# Mutating a minibinder against a Mammaliicoccus GAF domain-containing protein

The target is a GAF domain-containing protein from Mammaliicoccus.

Target sequence: MSNDFNFQEQLNQIRATYEYDFVGLAMSSEQSAPFHIKWRYVSGNLNHRYKNIVLRSGRGIAGIVIKSGKQITIQDMTNSPYQDQLFNYPIIQCEQLTALVAMPLWRQNRVCGVLLFGQRDNKPLPENDVTHFKRFGPFYGKDMINS

Starting binder: MLTKEEIEALYARSDRVTAEYEEWLRSGGAEDMSPEGARRSSRYGNEINQLLIKAARLERKRARQ

Every structure and binding outcome here is computed, with none measured in the lab.

## S41D

Q: What happens when S41D puts an acid on the binder's second helix?

A: Binding is predicted to improve. Serine rests against target P34, whereas aspartate forms a salt bridge with target R56, a likely source of the gain. Binder Y21 and S42 also gain hydrogen bonds to target R56 and R59, respectively, though a few other contacts drop away. This candidate becomes the running best.

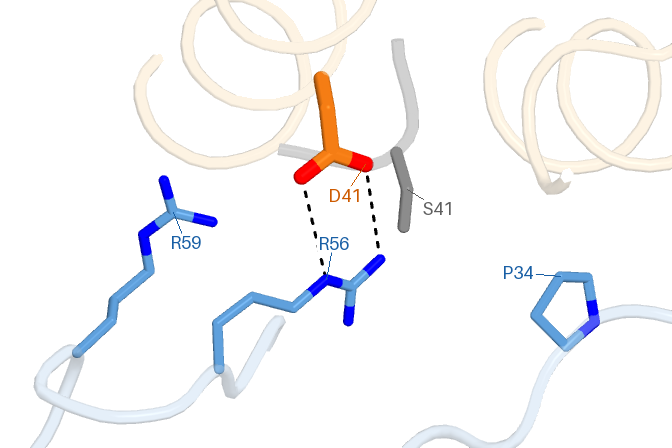
S41D near target P34, R56 and R59, with the old side chain gray, the new one orange and target residues blue. Dashes in these pictures mark polar contacts in a single prediction; the text follows the consensus of the predictions, so the two can differ.

## Y11W/N49F

Q: How does Y11W/N49F, with a larger side chain on each helix, fare?

A: It ranks far lower. Binder W11 leans on target R49 just as tyrosine did. F49 touches target R59 and P90 but cannot reproduce asparagine's hydrogen bond to the target V54 backbone, and the binder shifts. That lost bond is a plausible cause, though the two mutations are not separated.

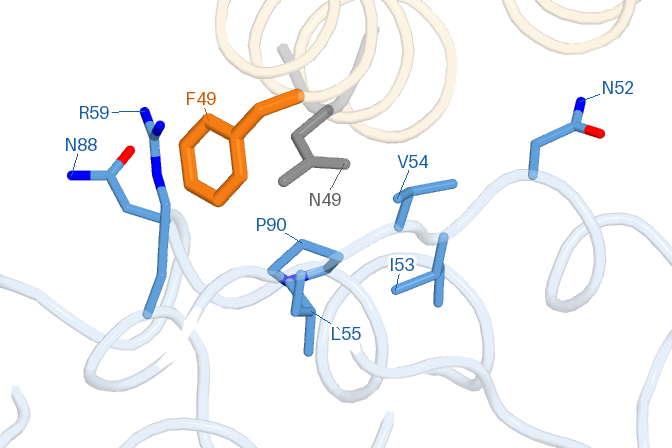
N49F with target V54, R59 and P90.

## L52R/R57A

Q: What does L52R/R57A, which relocates a positive charge along the second helix, do?

A: The predicted loss is large. In the running best, binder L52 nestles against target N52 and I53, and binder R57 against target Q93. The candidate cannot be placed reliably, so its contacts are unknown. Arginine may be a poor fit where leucine supplies nonpolar packing.

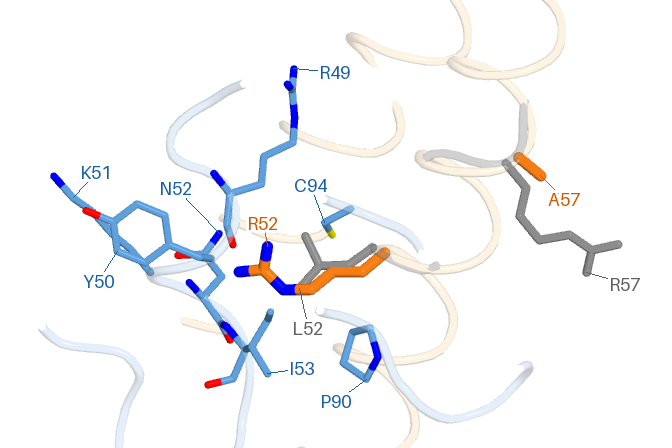
L52R/R57A laid onto the earlier design's pose, near target N52, I53 and C94.

## A56Y/R57Y

Q: What about A56Y/R57Y, two tyrosines late in the second helix?

A: This candidate comes out far behind in the prediction. Both original residues lie against target Q93, and no dependable arrangement emerges with the tyrosines. Crowding is one possibility, since a ring needs much more room than alanine's methyl group.

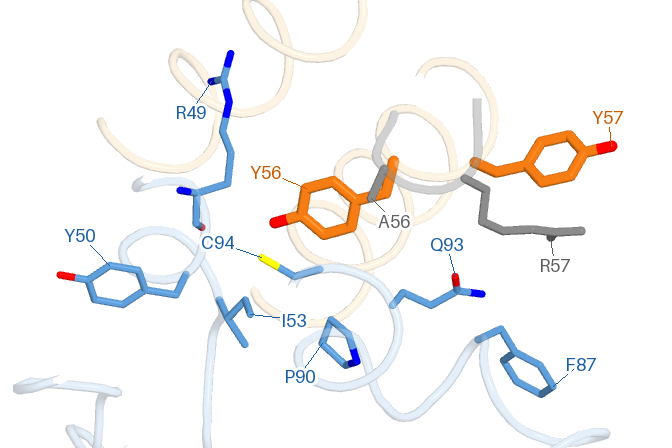
A56Y/R57Y with target F87, P90 and Q93.

## N49I/A56Y

Q: How does the second helix take N49I/A56Y?

A: The pair is predicted to impair binding severely. Binder N49 and A56 contact target V54, P90 and Q93 beforehand. Afterward the binder sits elsewhere, with I49 on target Q10 and F139, and Y56 on target T17 and Y18. Losing asparagine's hydrogen bond, adding bulk, or both could disfavor the original site.

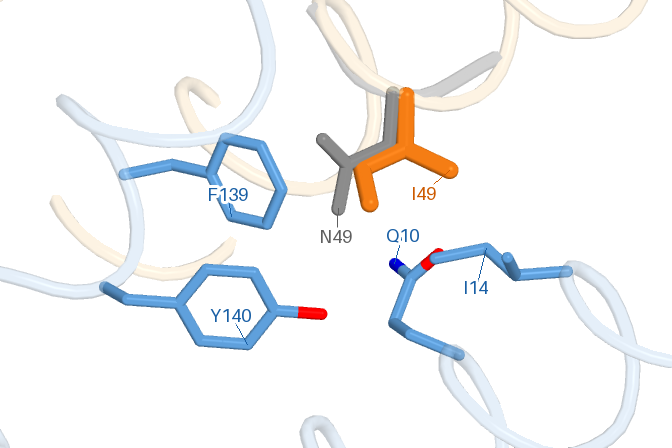
N49I near target Q10 and F139, with the old binder laid onto the new pose.

## I48K

Q: What does I48K, midway along the second helix, do alone?

A: It brings a large predicted loss. Binder I48 fits against target N52 and V54, while the lysine version has no trustworthy placement. A branched hydrocarbon probably suits this patch better than a flexible chain whose charged tip needs water or a partner.

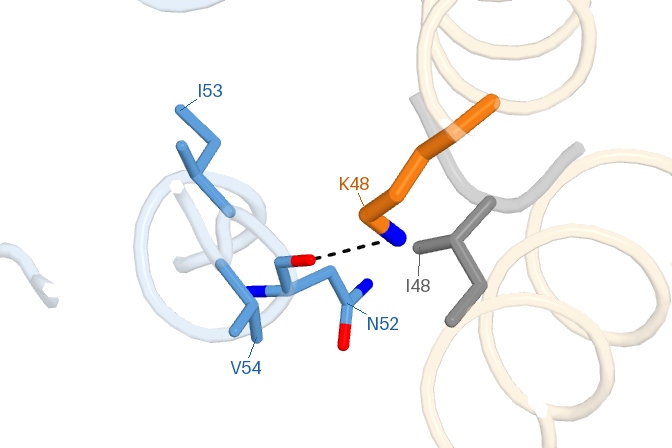
I48K with target N52, I53 and V54.

## D41W/R57L

Q: What if D41W/R57L replaces two charges with hydrophobic groups?

A: The prediction is essentially unchanged. Binder W41 lies against target R56 in place of the salt bridge, and L57 keeps the contact with target Q93. Binder Y21 and S42 lose their hydrogen bonds, while binder R60 gains one to target Q93. A broad ring against arginine may partly substitute for charge pairing. The running best still carries only S41D.

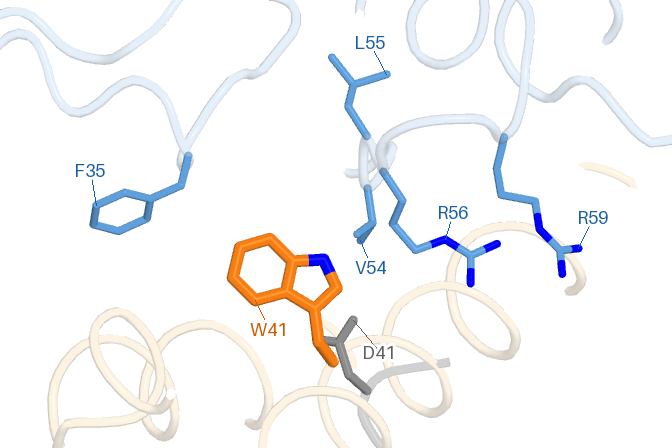
D41W with target F35, R56 and R59.

## D41Q/L52A

Q: Where does D41Q/L52A, neutralizing one side chain and shortening another, rank?

A: Far below the running best. The mutations remove the charge that pairs with target R56 and most of the side chain covering target N52 and I53. Either could matter, and the resulting complex is too uncertain to interpret.

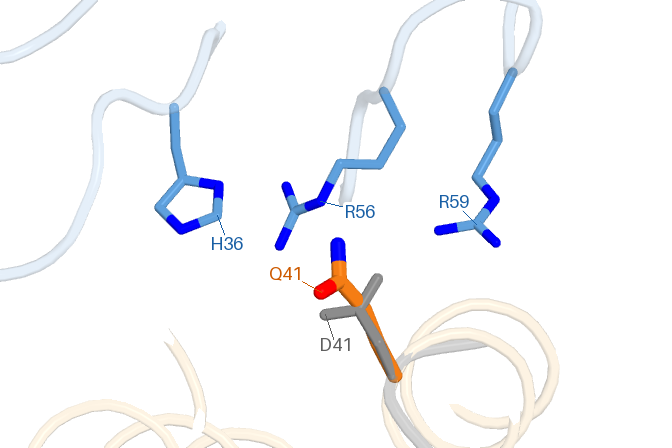
D41Q laid onto the earlier design's pose, near target H36, R56 and R59.

## M33R/S42D

Q: What comes of M33R/S42D, in the connecting loop and second helix?

A: A predicted gain, and both mutations join the running best. Binder S42's hydrogen bond to target R59 becomes a salt bridge from D42. Neither methionine nor arginine at binder position 33 holds a consistent contact, so the new charge pair is the likelier explanation, though it is not tested alone.

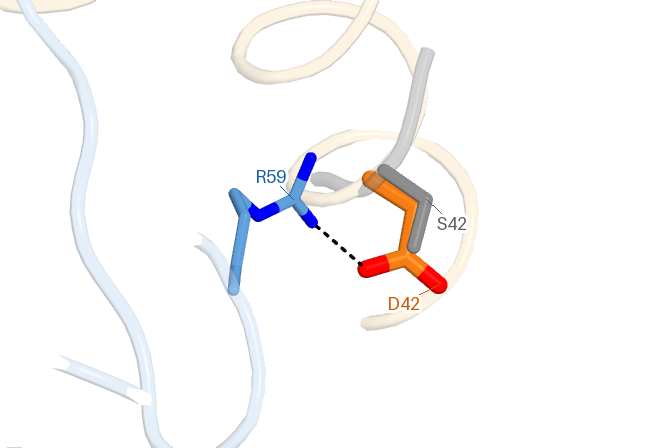
S42D with target R59.

## D41N/I53F

Q: How does D41N/I53F, an amide and a ring on the second helix, compare?

A: It ranks much lower. Asparagine lacks the charge for binder D41's bridge to target R56. Phenylalanine may also be the wrong shape for the surface that binder I53 covers, formed by target N88, Y89, P90 and Q93. No reliable structure is available to distinguish these explanations.

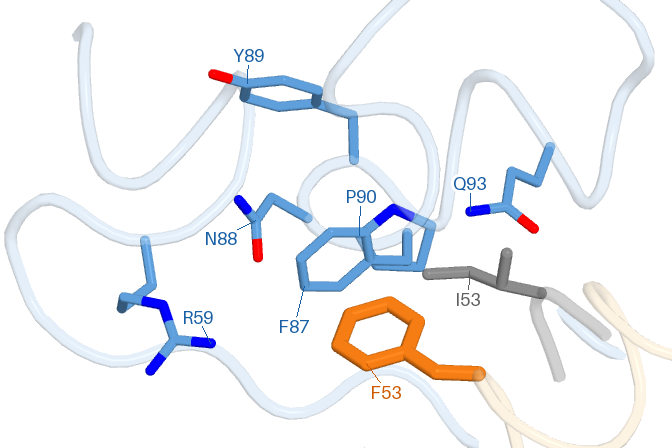
Binder I53F with target N88, Y89, P90 and Q93.

## Y21W/L52Y

Q: What follows when Y21W/L52Y enlarges a residue on each helix?

A: Predicted binding falls sharply. Binder Y21 touches target V54 and hydrogen-bonds to target R56, while binder L52 meets target N52 and I53. Tryptophan lacks tyrosine's hydroxyl, and Y52 adds bulk, but with the candidate's placement unresolved, these remain only possible causes.

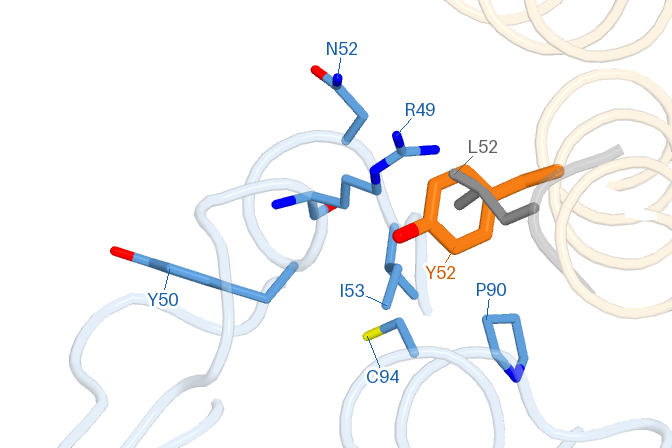
L52Y with target N52, I53 and C94.

## D41S

Q: What happens when D41S restores the starting serine?

A: The candidate comes out behind in the prediction. Serine touches target P34 and hydrogen-bonds to target R56, but the salt bridge is gone, and binder I48 and N49 lose their packing against target V54. This suggests that a small neutral hydrogen bonder cannot fully replace the acid. D41 stays.

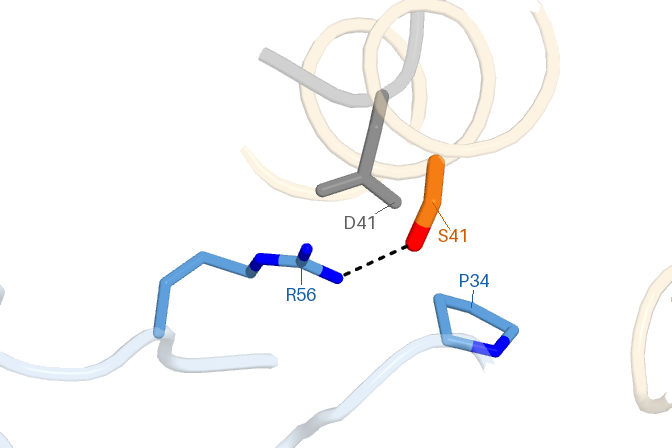
D41S with target P34 and R56.

## I53E/R60D

Q: What is the effect of I53E/R60D, two acids toward the second helix's end?

A: They are predicted to impair binding greatly. Binder E53 touches target F87 and Q93, giving up isoleucine's contacts with target N88, Y89 and P90. D60 loses arginine's hydrogen bond to target Q93 and only grazes target Q96. Neither acid finds a positive partner, so the lost contacts appear to go uncompensated.

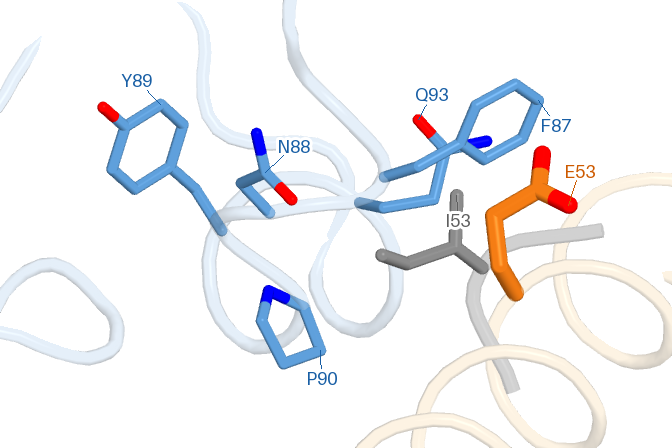
Binder I53E with target F87, P90 and Q93.

## S14D/N46D

Q: What is the effect of S14D/N46D, one acid on each helix?

A: They are predicted to improve binding greatly, and both enter the running best. Binder S14 and N46 hardly reach the target, but D14 hydrogen-bonds to target N52 and D46 forms a salt bridge with target R59.

Target R59 also gains a bridge from binder D41 and a backbone hydrogen bond from binder D42, while binder E22 pairs with target K38. The acid cluster around R59 plausibly helps, although neither mutation can take sole credit.

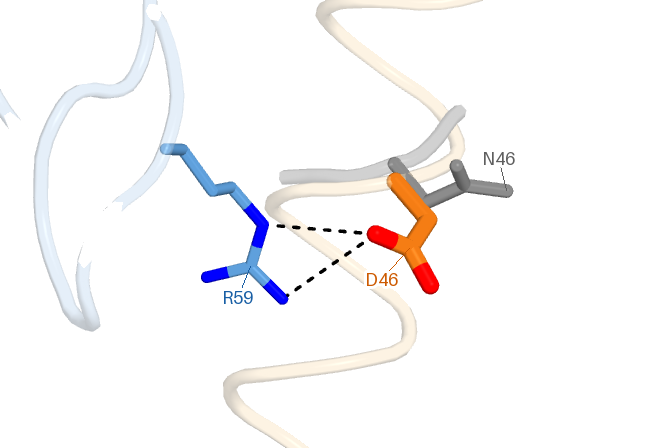
N46D with target R59.

## E31Q

Q: Does removing a loop charge with E31Q matter?

A: The candidate ranks about level with the running best. Binder E31 has no lasting target contact, and glutamine merely brushes target A33, so the position seems peripheral. E31 is kept.

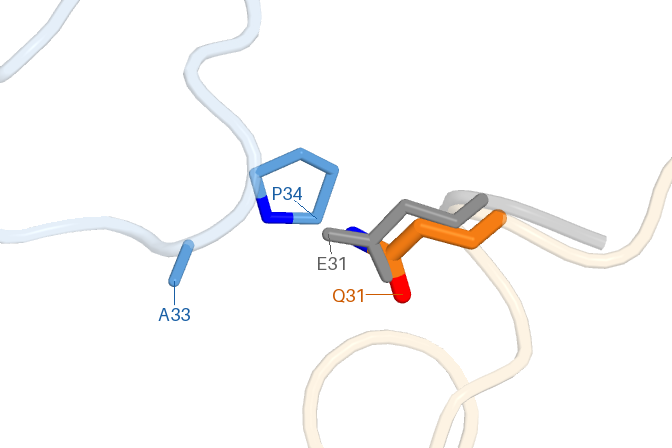
E31Q with target A33 and P34.

## D14N/R60Y

Q: How does D14N/R60Y, removing a charge from each helix, fare?

A: Predicted binding holds steady, and neither mutation is adopted. Binder N14 preserves the hydrogen bond to target N52, and Y60 rests on target Q96 as arginine did, though binder I48 loses contact with target N52. Charge appears dispensable at these two positions, unless opposing effects cancel.

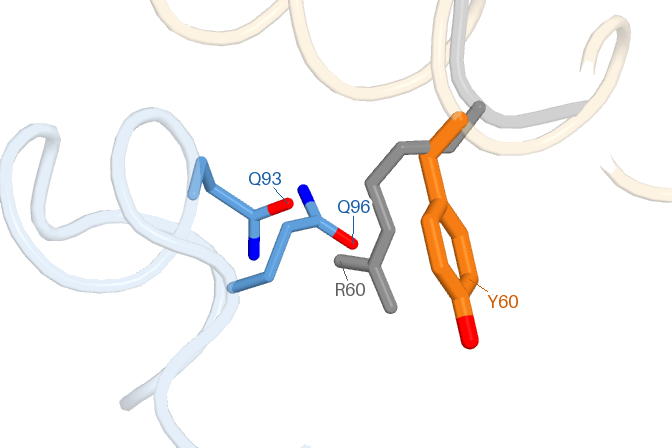
R60Y with target Q93 and Q96.

## Y11F

Q: What if Y11F strips a hydroxyl from the first helix?

A: It makes little difference to the prediction. Either ring sits against target R49, suggesting that the hydroxyl contributes little. Binder E59 gains a salt bridge to the same arginine without lifting the ranking, and Y11 stays.

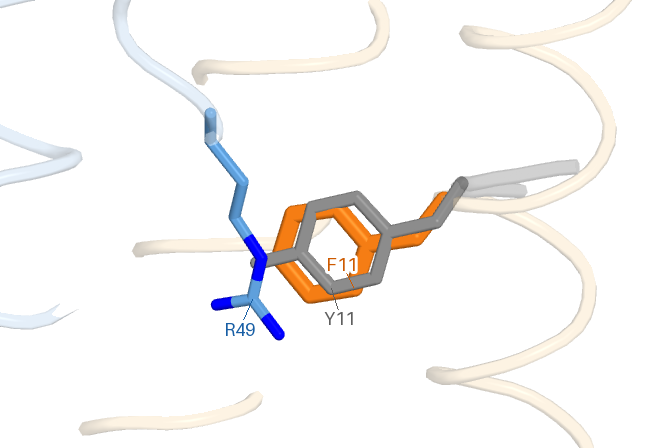
Y11F with target R49.

## I48R

Q: How does I48R, an arginine in the middle of the second helix, compare?

A: It falls far behind in the prediction. Arginine retains isoleucine's contacts with target N52 and V54 and adds a hydrogen bond to the N52 backbone. However, target R59 loses its bridge from binder D41 and its backbone hydrogen bond from binder D42, and binder N49 stops packing against target V54. As with lysine, a long positive side chain seems to disturb this spot, and I48 is kept.

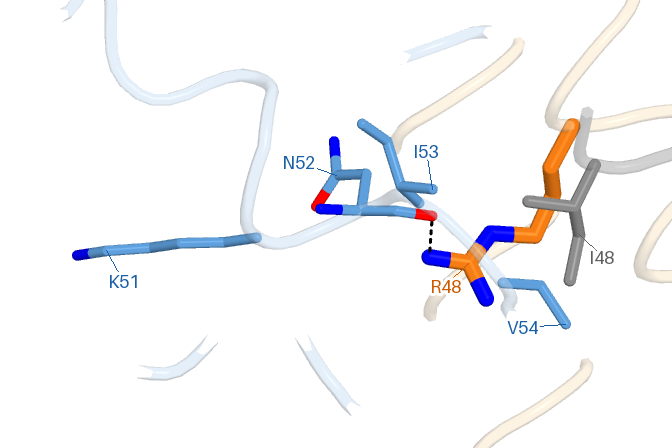
I48R with target N52, I53 and V54.

## The resulting design

The best design overall is S14D/M33R/S41D/S42D/N46D, which ranks far above the start in predicted binding.

Final sequence: MLTKEEIEALYARDDRVTAEYEEWLRSGGAEDRSPEGARRDDRYGDEINQLLIKAARLERKRARQ

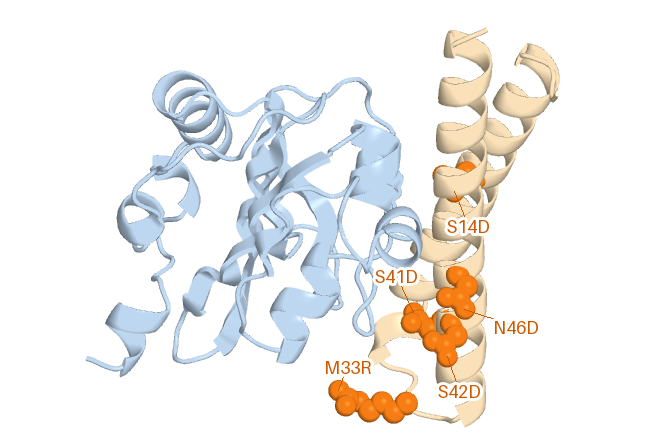
The final complex, with the target pale blue, the binder pale orange and side chains that differ from the start as orange spheres.

## What this target wants

The predictions favor acids at binder positions 41, 42 and 46, facing target R56 and R59. Aspartate outranks serine at 41, although tryptophan is tolerated there alongside R57L. On the first helix, the favored design offers target N52 hydrogen bonds from positions 14 and 15, target R49 an aromatic ring at 11, target R56 a hydrogen bond from Y21, and target K38 an acid at 22.

Along the second helix, the predictions favor keeping binder I48, L52 and I53 aliphatic, A56 small, and N49 able to hydrogen-bond to the target V54 backbone. Only position 48 is tested alone among these, so the others are less certain. Avoid positive charge at 48, and be wary of charges, large rings or lost packing elsewhere in this stretch: every candidate that alters one of these five residues brings a large predicted loss.